# Mutating an antibody Fv against YloU

The target is YloU, a putative alkaline shock family protein from Nocardiopsis; the sequence used may be just one domain of it. The site consists of helical surface and adjoining loops, with a mix of charged and hydrophobic side chains. Every structure and ranking here reflects what a prediction model made of the interface, and none was measured in a laboratory.

Target sequence: MIEKAAARAVGEVPGARAARSRAARARVSGEVVLLRLRVEVDYPRPTRQVAQAVREHVKNRLEWITGKQVHHIDIEIAELVR

Starting Fv: VH: DVQLQESGPSLVKPSQTLSLTCSVTGDSVTSRDWSWIRKFPGNRLEYMGYVLSAGLTAYNPSLKSRISITRDTSKNQYYLDLNSVTTEDTATYYCANWYADYWGQGTLVTVSA VL: DIVLTQSPATLSVTPGNSVSLSCRASQSVDIELHWYQQKSHESPRLLIKAISLRLSGIPSRFSGSGSGTDFTLSINSVETEDFGMYFCQQSYSRPLTFGGGTKLEIK

Numbering is sequential along each chain. At the start, the heavy chain contacted target Glu12 to Pro14 and a stretch from Gln49 to Trp64. The light chain met target Met1, Arg8, Arg61, Trp64 and Ile65. Each variant was built on and compared with the template, meaning the best design so far.

## Heavy-chain Y50E

With Y50E in CDR-H2, the ranking stayed about level. Tyr50 had hydrogen-bonded to the backbone of target Glu12, whereas glutamate made no stable contact. Light-chain Arg94 picked up a bond to that backbone, perhaps compensating. The template was kept.

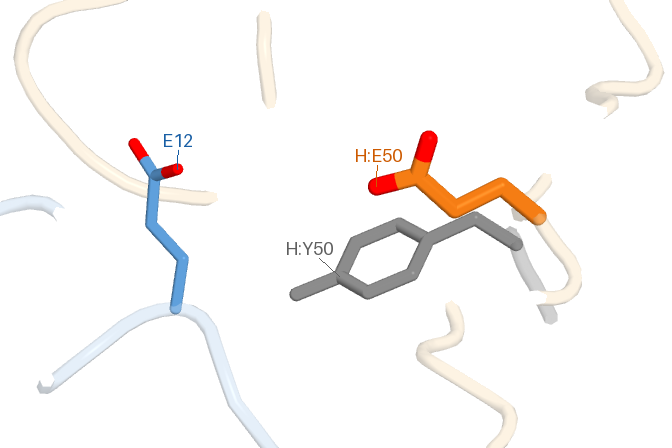
Heavy-chain Y50E near target Glu12, with the old side chain gray, the new one orange and target residues blue. Throughout, dashed lines are the polar contacts of just the one model drawn; a bond that most other predictions lack is treated as absent in the text.

## Heavy-chain Y50R

Y50R likewise had no clear predicted effect and was not adopted. Arginine, also a hydrogen-bond donor, preserved the bond to the target Glu12 backbone. Light-chain Arg94 gained packing against Glu12, while heavy-chain Trp98 lost its packing on Glu12 and Arg61.

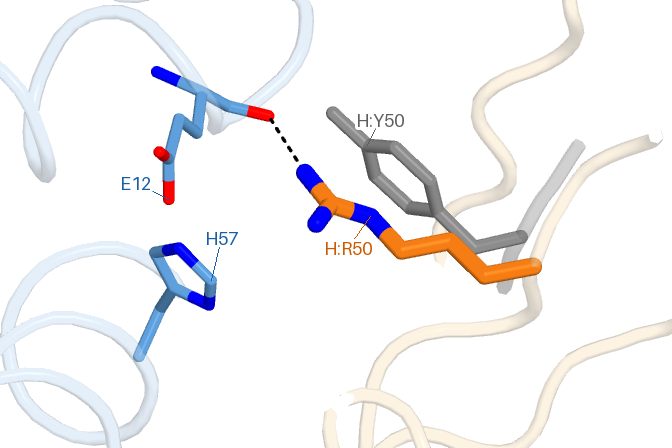
Heavy-chain Y50R with target Glu12 and His57.

## Heavy-chain W98L

The CDR-H3 variant W98L ranked alongside the template, which stayed. Tryptophan had covered target Glu12, His57 and Arg61; the smaller leucine reached only His57. Heavy-chain Tyr99 traded its backbone bonds to Asn60 and Arg61 for bonds to Glu12 and His57, possibly offsetting the loss.

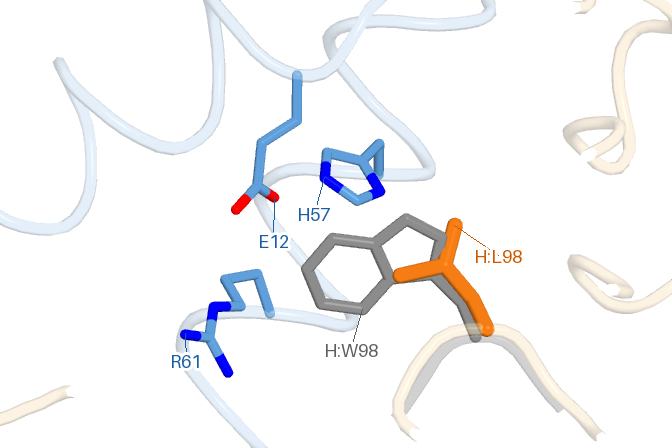
Heavy-chain W98L with target Glu12, His57 and Arg61.

## Light-chain D30E

D30E in CDR-L1 left the ranking essentially unchanged and was set aside. Glutamate kept the salt bridge to target Arg8, though not aspartate's packing against it. Either acid seemed able to serve here.

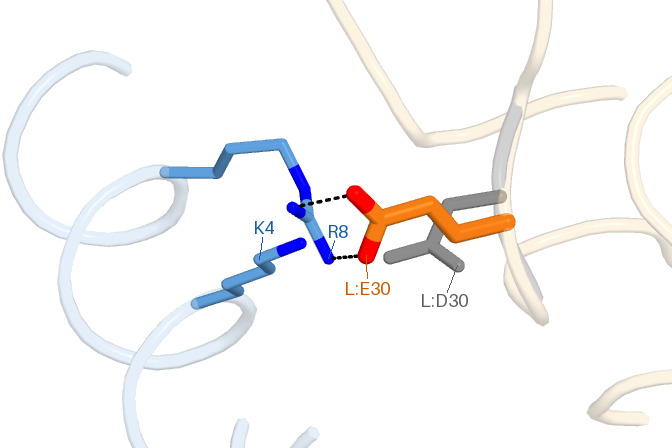
Light-chain D30E with target Lys4 and Arg8.

## Heavy-chain Y50F + L52E

The predicted effect of Y50F + L52E was negative, and the variant could not be placed confidently on the target. Phenylalanine lacks the hydroxyl that bonded to the target Glu12 backbone, and glutamate put a charge where Leu52 had rested against Val13 and Pro14. Since Y50E had given up the same bond harmlessly, L52E was the likelier cause, though it was not tested alone.

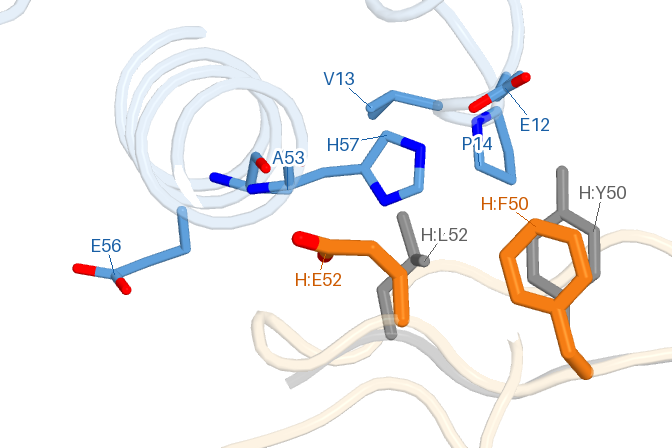
Heavy-chain Y50F + L52E, laid onto the template's pose, with target Glu12, Val13 and Pro14.

## Heavy-chain D101E + light-chain R94E + L96T

Heavy-chain D101E with light-chain R94E + L96T ranked higher and became the template. In CDR-H3, the longer Glu101 kept aspartate's hydrogen bond to target Trp64 and added packing against it. In CDR-L3, Glu94 lay against target Glu12, which Arg94 had only grazed, and neither residue at 96 made a lasting contact.

Light-chain Ile31 and Glu32 also gained packing on target Ile65, while light-chain Ser91 lost its bond to Arg61. Closer packing may explain the gain, but no single mutation can be credited.

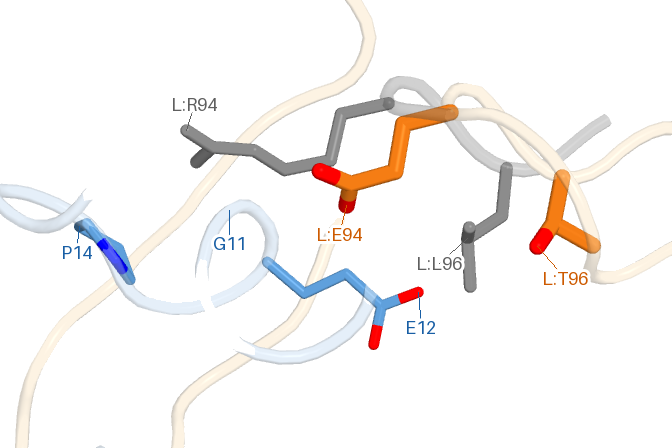
Light-chain R94E + L96T with target Gly11, Glu12 and Pro14.

## Heavy-chain L52K

L52K ranked far lower, leaving no reliable model of the complex. Leucine had packed against target Val13. Together with the earlier glutamate variant, this suggested that the hydrophobic contact tolerates neither charge.

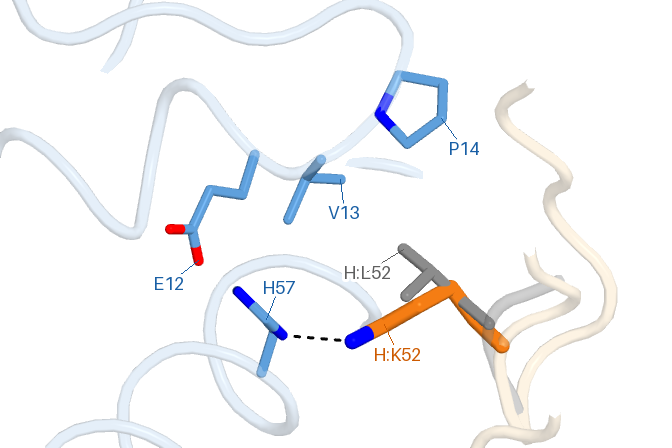
Heavy-chain L52K with target Glu12, Val13, Pro14 and His57.

## Light-chain Y92P

For Y92P in CDR-L3, the predicted effect was strongly negative, and the binding position became uncertain. Tyr92 had lain against target Arg8. Proline removes that aromatic surface and constrains the backbone, and either could have mattered.

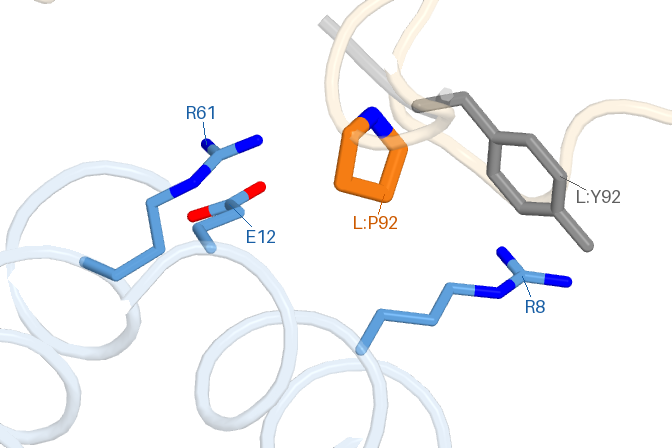
Light-chain Y92P with target Arg8, Glu12 and Arg61.

## Heavy-chain L52N + L56I + light-chain D30L

Heavy-chain L52N + L56I with light-chain D30L fell far below the template and yielded no trustworthy arrangement. The original residues had contacted target Val13, Pro14 and Arg8, respectively. A polar residue beside Val13 and the loss of an acid at Arg8 were both plausible causes.

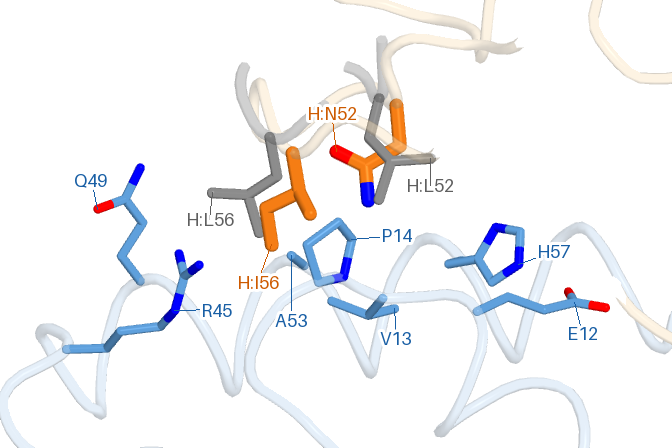
Heavy-chain L52N + L56I, laid onto the template's pose, with target Val13, Pro14 and Ala53.

## Heavy-chain L56I

On its own, L56I ranked lower. Isoleucine kept leucine's packing on target Pro14 and added Ala53, while heavy-chain Leu52 and Ala58 gained contacts with His57 and Pro14, respectively. The contacts did not explain the decline: touching more of the target was no guarantee of a higher rank.

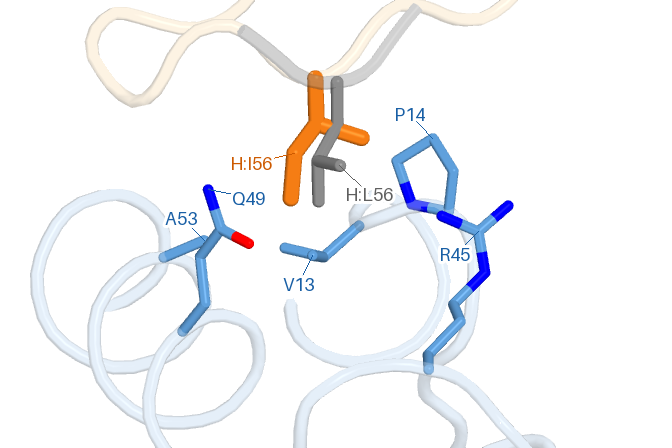
Heavy-chain L56I with target Val13, Pro14 and Ala53.

## Heavy-chain Y50H + Y99W + light-chain D30N

The predicted effect of heavy-chain Y50H + Y99W with light-chain D30N was sharply negative, with no dependable placement. Tyr99 had bonded to the backbone of target Asn60 and Arg61 and packed against both and Trp64. Tryptophan is bulkier and lacks its hydroxyl. The other mutations removed the charge facing Arg8 and altered the donor to the Glu12 backbone, so the cause remained unresolved.

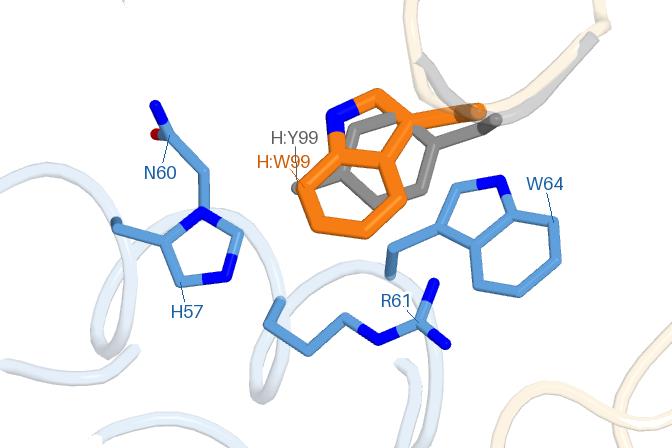
Heavy-chain Y99W with target His57, Asn60, Arg61 and Trp64.

## Heavy-chain D33T + light-chain H34I

Heavy-chain D33T paired with light-chain H34I ranked much lower, and the model could not settle on a complex. Asp33 in CDR-H1 had hydrogen-bonded to target His57, and His34 in CDR-L1 had packed against Trp64. Branched isoleucine may fit poorly where a flat ring had been, but the two effects were not separated.

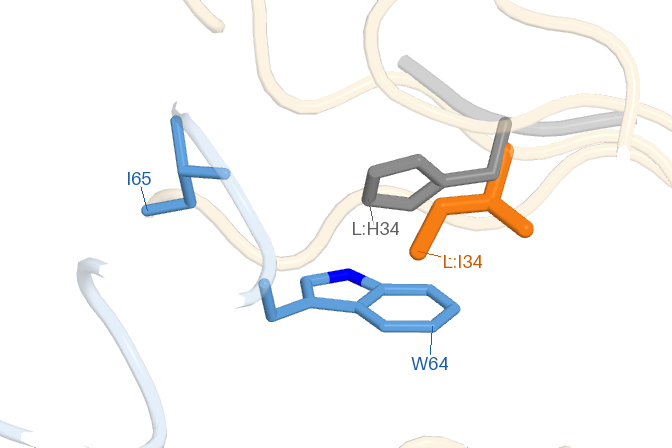
Light-chain H34I with target Trp64 and Ile65.

## Light-chain I31L + Y92R

I31L + Y92R dropped below the template. Leu31 touched target Met1, whereas Ile31 had packed on Ile65. Arg92 replaced tyrosine's contact with target Arg8 with a nearby positive charge. Repulsion was a reasonable suspect, although the shift at 31 may have contributed.

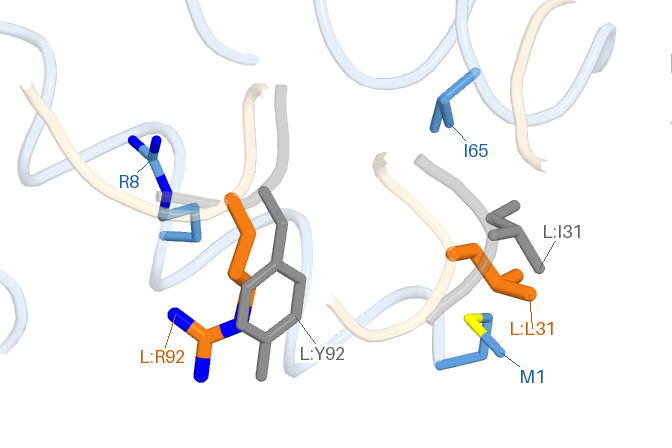
Light-chain I31L + Y92R with target Met1, Arg8 and Ile65.

## Heavy-chain L56F + Y99R

A large negative effect was predicted for L56F + Y99R, whose position on the target was unresolved. Phenylalanine added bulk where leucine had met target Pro14. Arginine replaced the ring lying against Asn60, Arg61 and Trp64, and might have been repelled by Arg61. Either change could have been responsible.

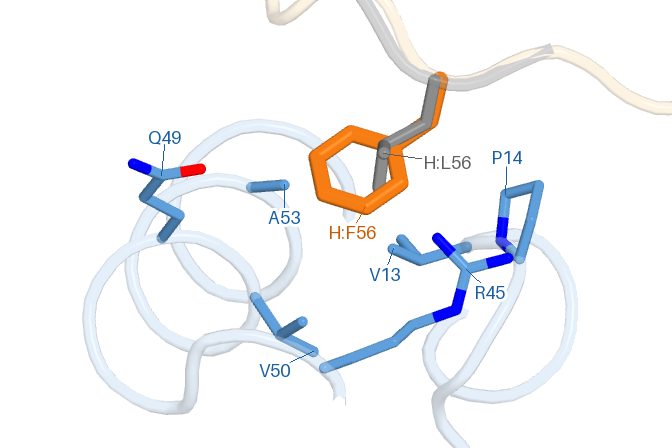
Heavy-chain L56F with target Val13, Pro14 and Ala53.

## Heavy-chain W98Y

W98Y ranked higher and was carried forward. Tyrosine kept the packing on target His57, gave up Arg61, and exchanged packing on Glu12 for a hydrogen bond. An aromatic ring with a polar tip may suit this spot better than tryptophan or leucine. The gain came even though heavy-chain Tyr99 lost packing on Asn60 and light-chain Glu94 now sat near the like charge of Glu12.

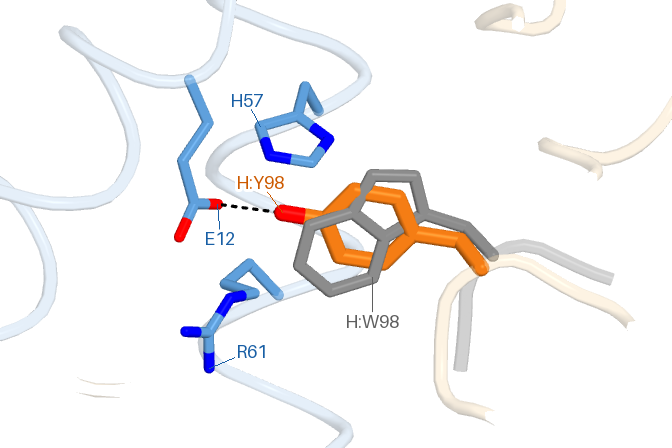
Heavy-chain W98Y with target Glu12, His57 and Arg61.

## Heavy-chain Y50K + T57G + light-chain D30I

Heavy-chain Y50K + T57G with light-chain D30I ranked far lower. Lys50 replaced a backbone bond with a salt bridge to target Glu12, and position 57 only brushed Pro14 before and after. Ile30 could not keep the salt bridge to Arg8; light-chain Glu32 lost its own, and light-chain Ala50 left Ile65. Those losses may have outweighed the new charge pair.

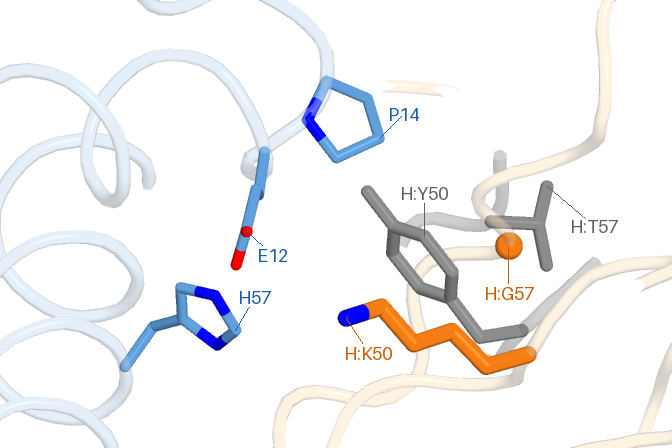
Heavy-chain Y50K + T57G with target Glu12, Pro14 and His57.

## Heavy-chain D33S + A54S

The predicted effect of D33S + A54S was strongly positive, making this the new template. Asp33 had by now only grazed target His57, and Ser33 made no stable contact. In CDR-H2, Ser54 packed against target Ala53, which alanine had scarcely reached. Heavy-chain Tyr99 also gained a hydrogen bond and packing with Asn60. The serines may have let the loops seat better, but their contributions were not isolated.

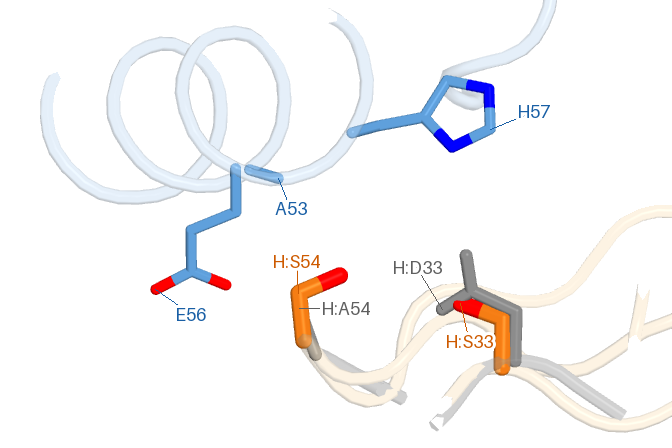
Heavy-chain D33S + A54S with target Ala53, Glu56 and His57.

## The final design

The best design combined heavy-chain D33S + A54S + W98Y + D101E with light-chain R94E + L96T. It ranked far above the start, with a confidently predicted interface.

Final Fv: VH: DVQLQESGPSLVKPSQTLSLTCSVTGDSVTSRSWSWIRKFPGNRLEYMGYVLSSGLTAYNPSLKSRISITRDTSKNQYYLDLNSVTTEDTATYYCANYYAEYWGQGTLVTVSA VL: DIVLTQSPATLSVTPGNSVSLSCRASQSVDIELHWYQQKSHESPRLLIKAISLRLSGIPSRFSGSGSGTDFTLSINSVETEDFGMYFCQQSYSEPTTFGGGTKLEIK

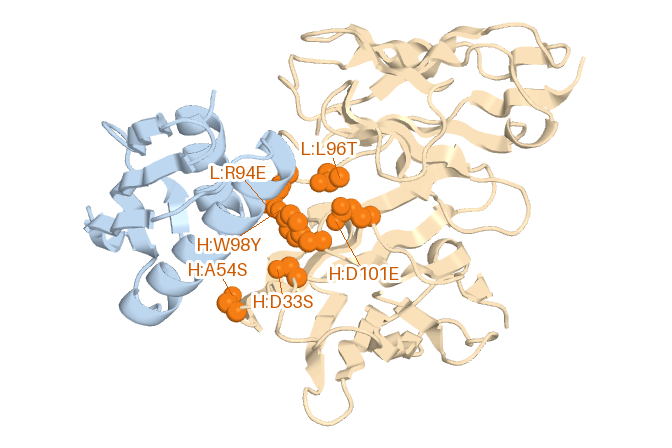
The final complex, with the target pale blue, the binder pale orange and side chains that differ from the start as orange spheres.

## What YloU wants from a binder

Along target His57 to Trp64, the predictions favored two heavy-chain tyrosines: Tyr98 bridging His57 and Glu12, and Tyr99 engaging Asn60, Arg61 and Trp64. Heavy-chain Glu101 and light-chain His34 and Lys49 surrounded Trp64, while light-chain Ile31, Glu32 and Ala50 covered Ile65.

At target Val13 and Pro14, they favored leucines at heavy-chain 52 and 56. Serines at heavy-chain 33 and 54 were favored as a pair, and heavy-chain 50 tolerated either glutamate or arginine. The target's arginines suited an acid at light-chain 30 and Tyr92 beside Arg8, with Glu32 pairing with Arg61.

The predictions argued against lysine at heavy-chain 52, isoleucine at heavy-chain 56 and proline at light-chain 92. On the weaker evidence of combined mutations, they also discouraged other polar residues at heavy-chain 52, replacing heavy-chain Tyr99 or light-chain His34, removing the acid at light-chain 30, and placing a positive charge beside target Arg8.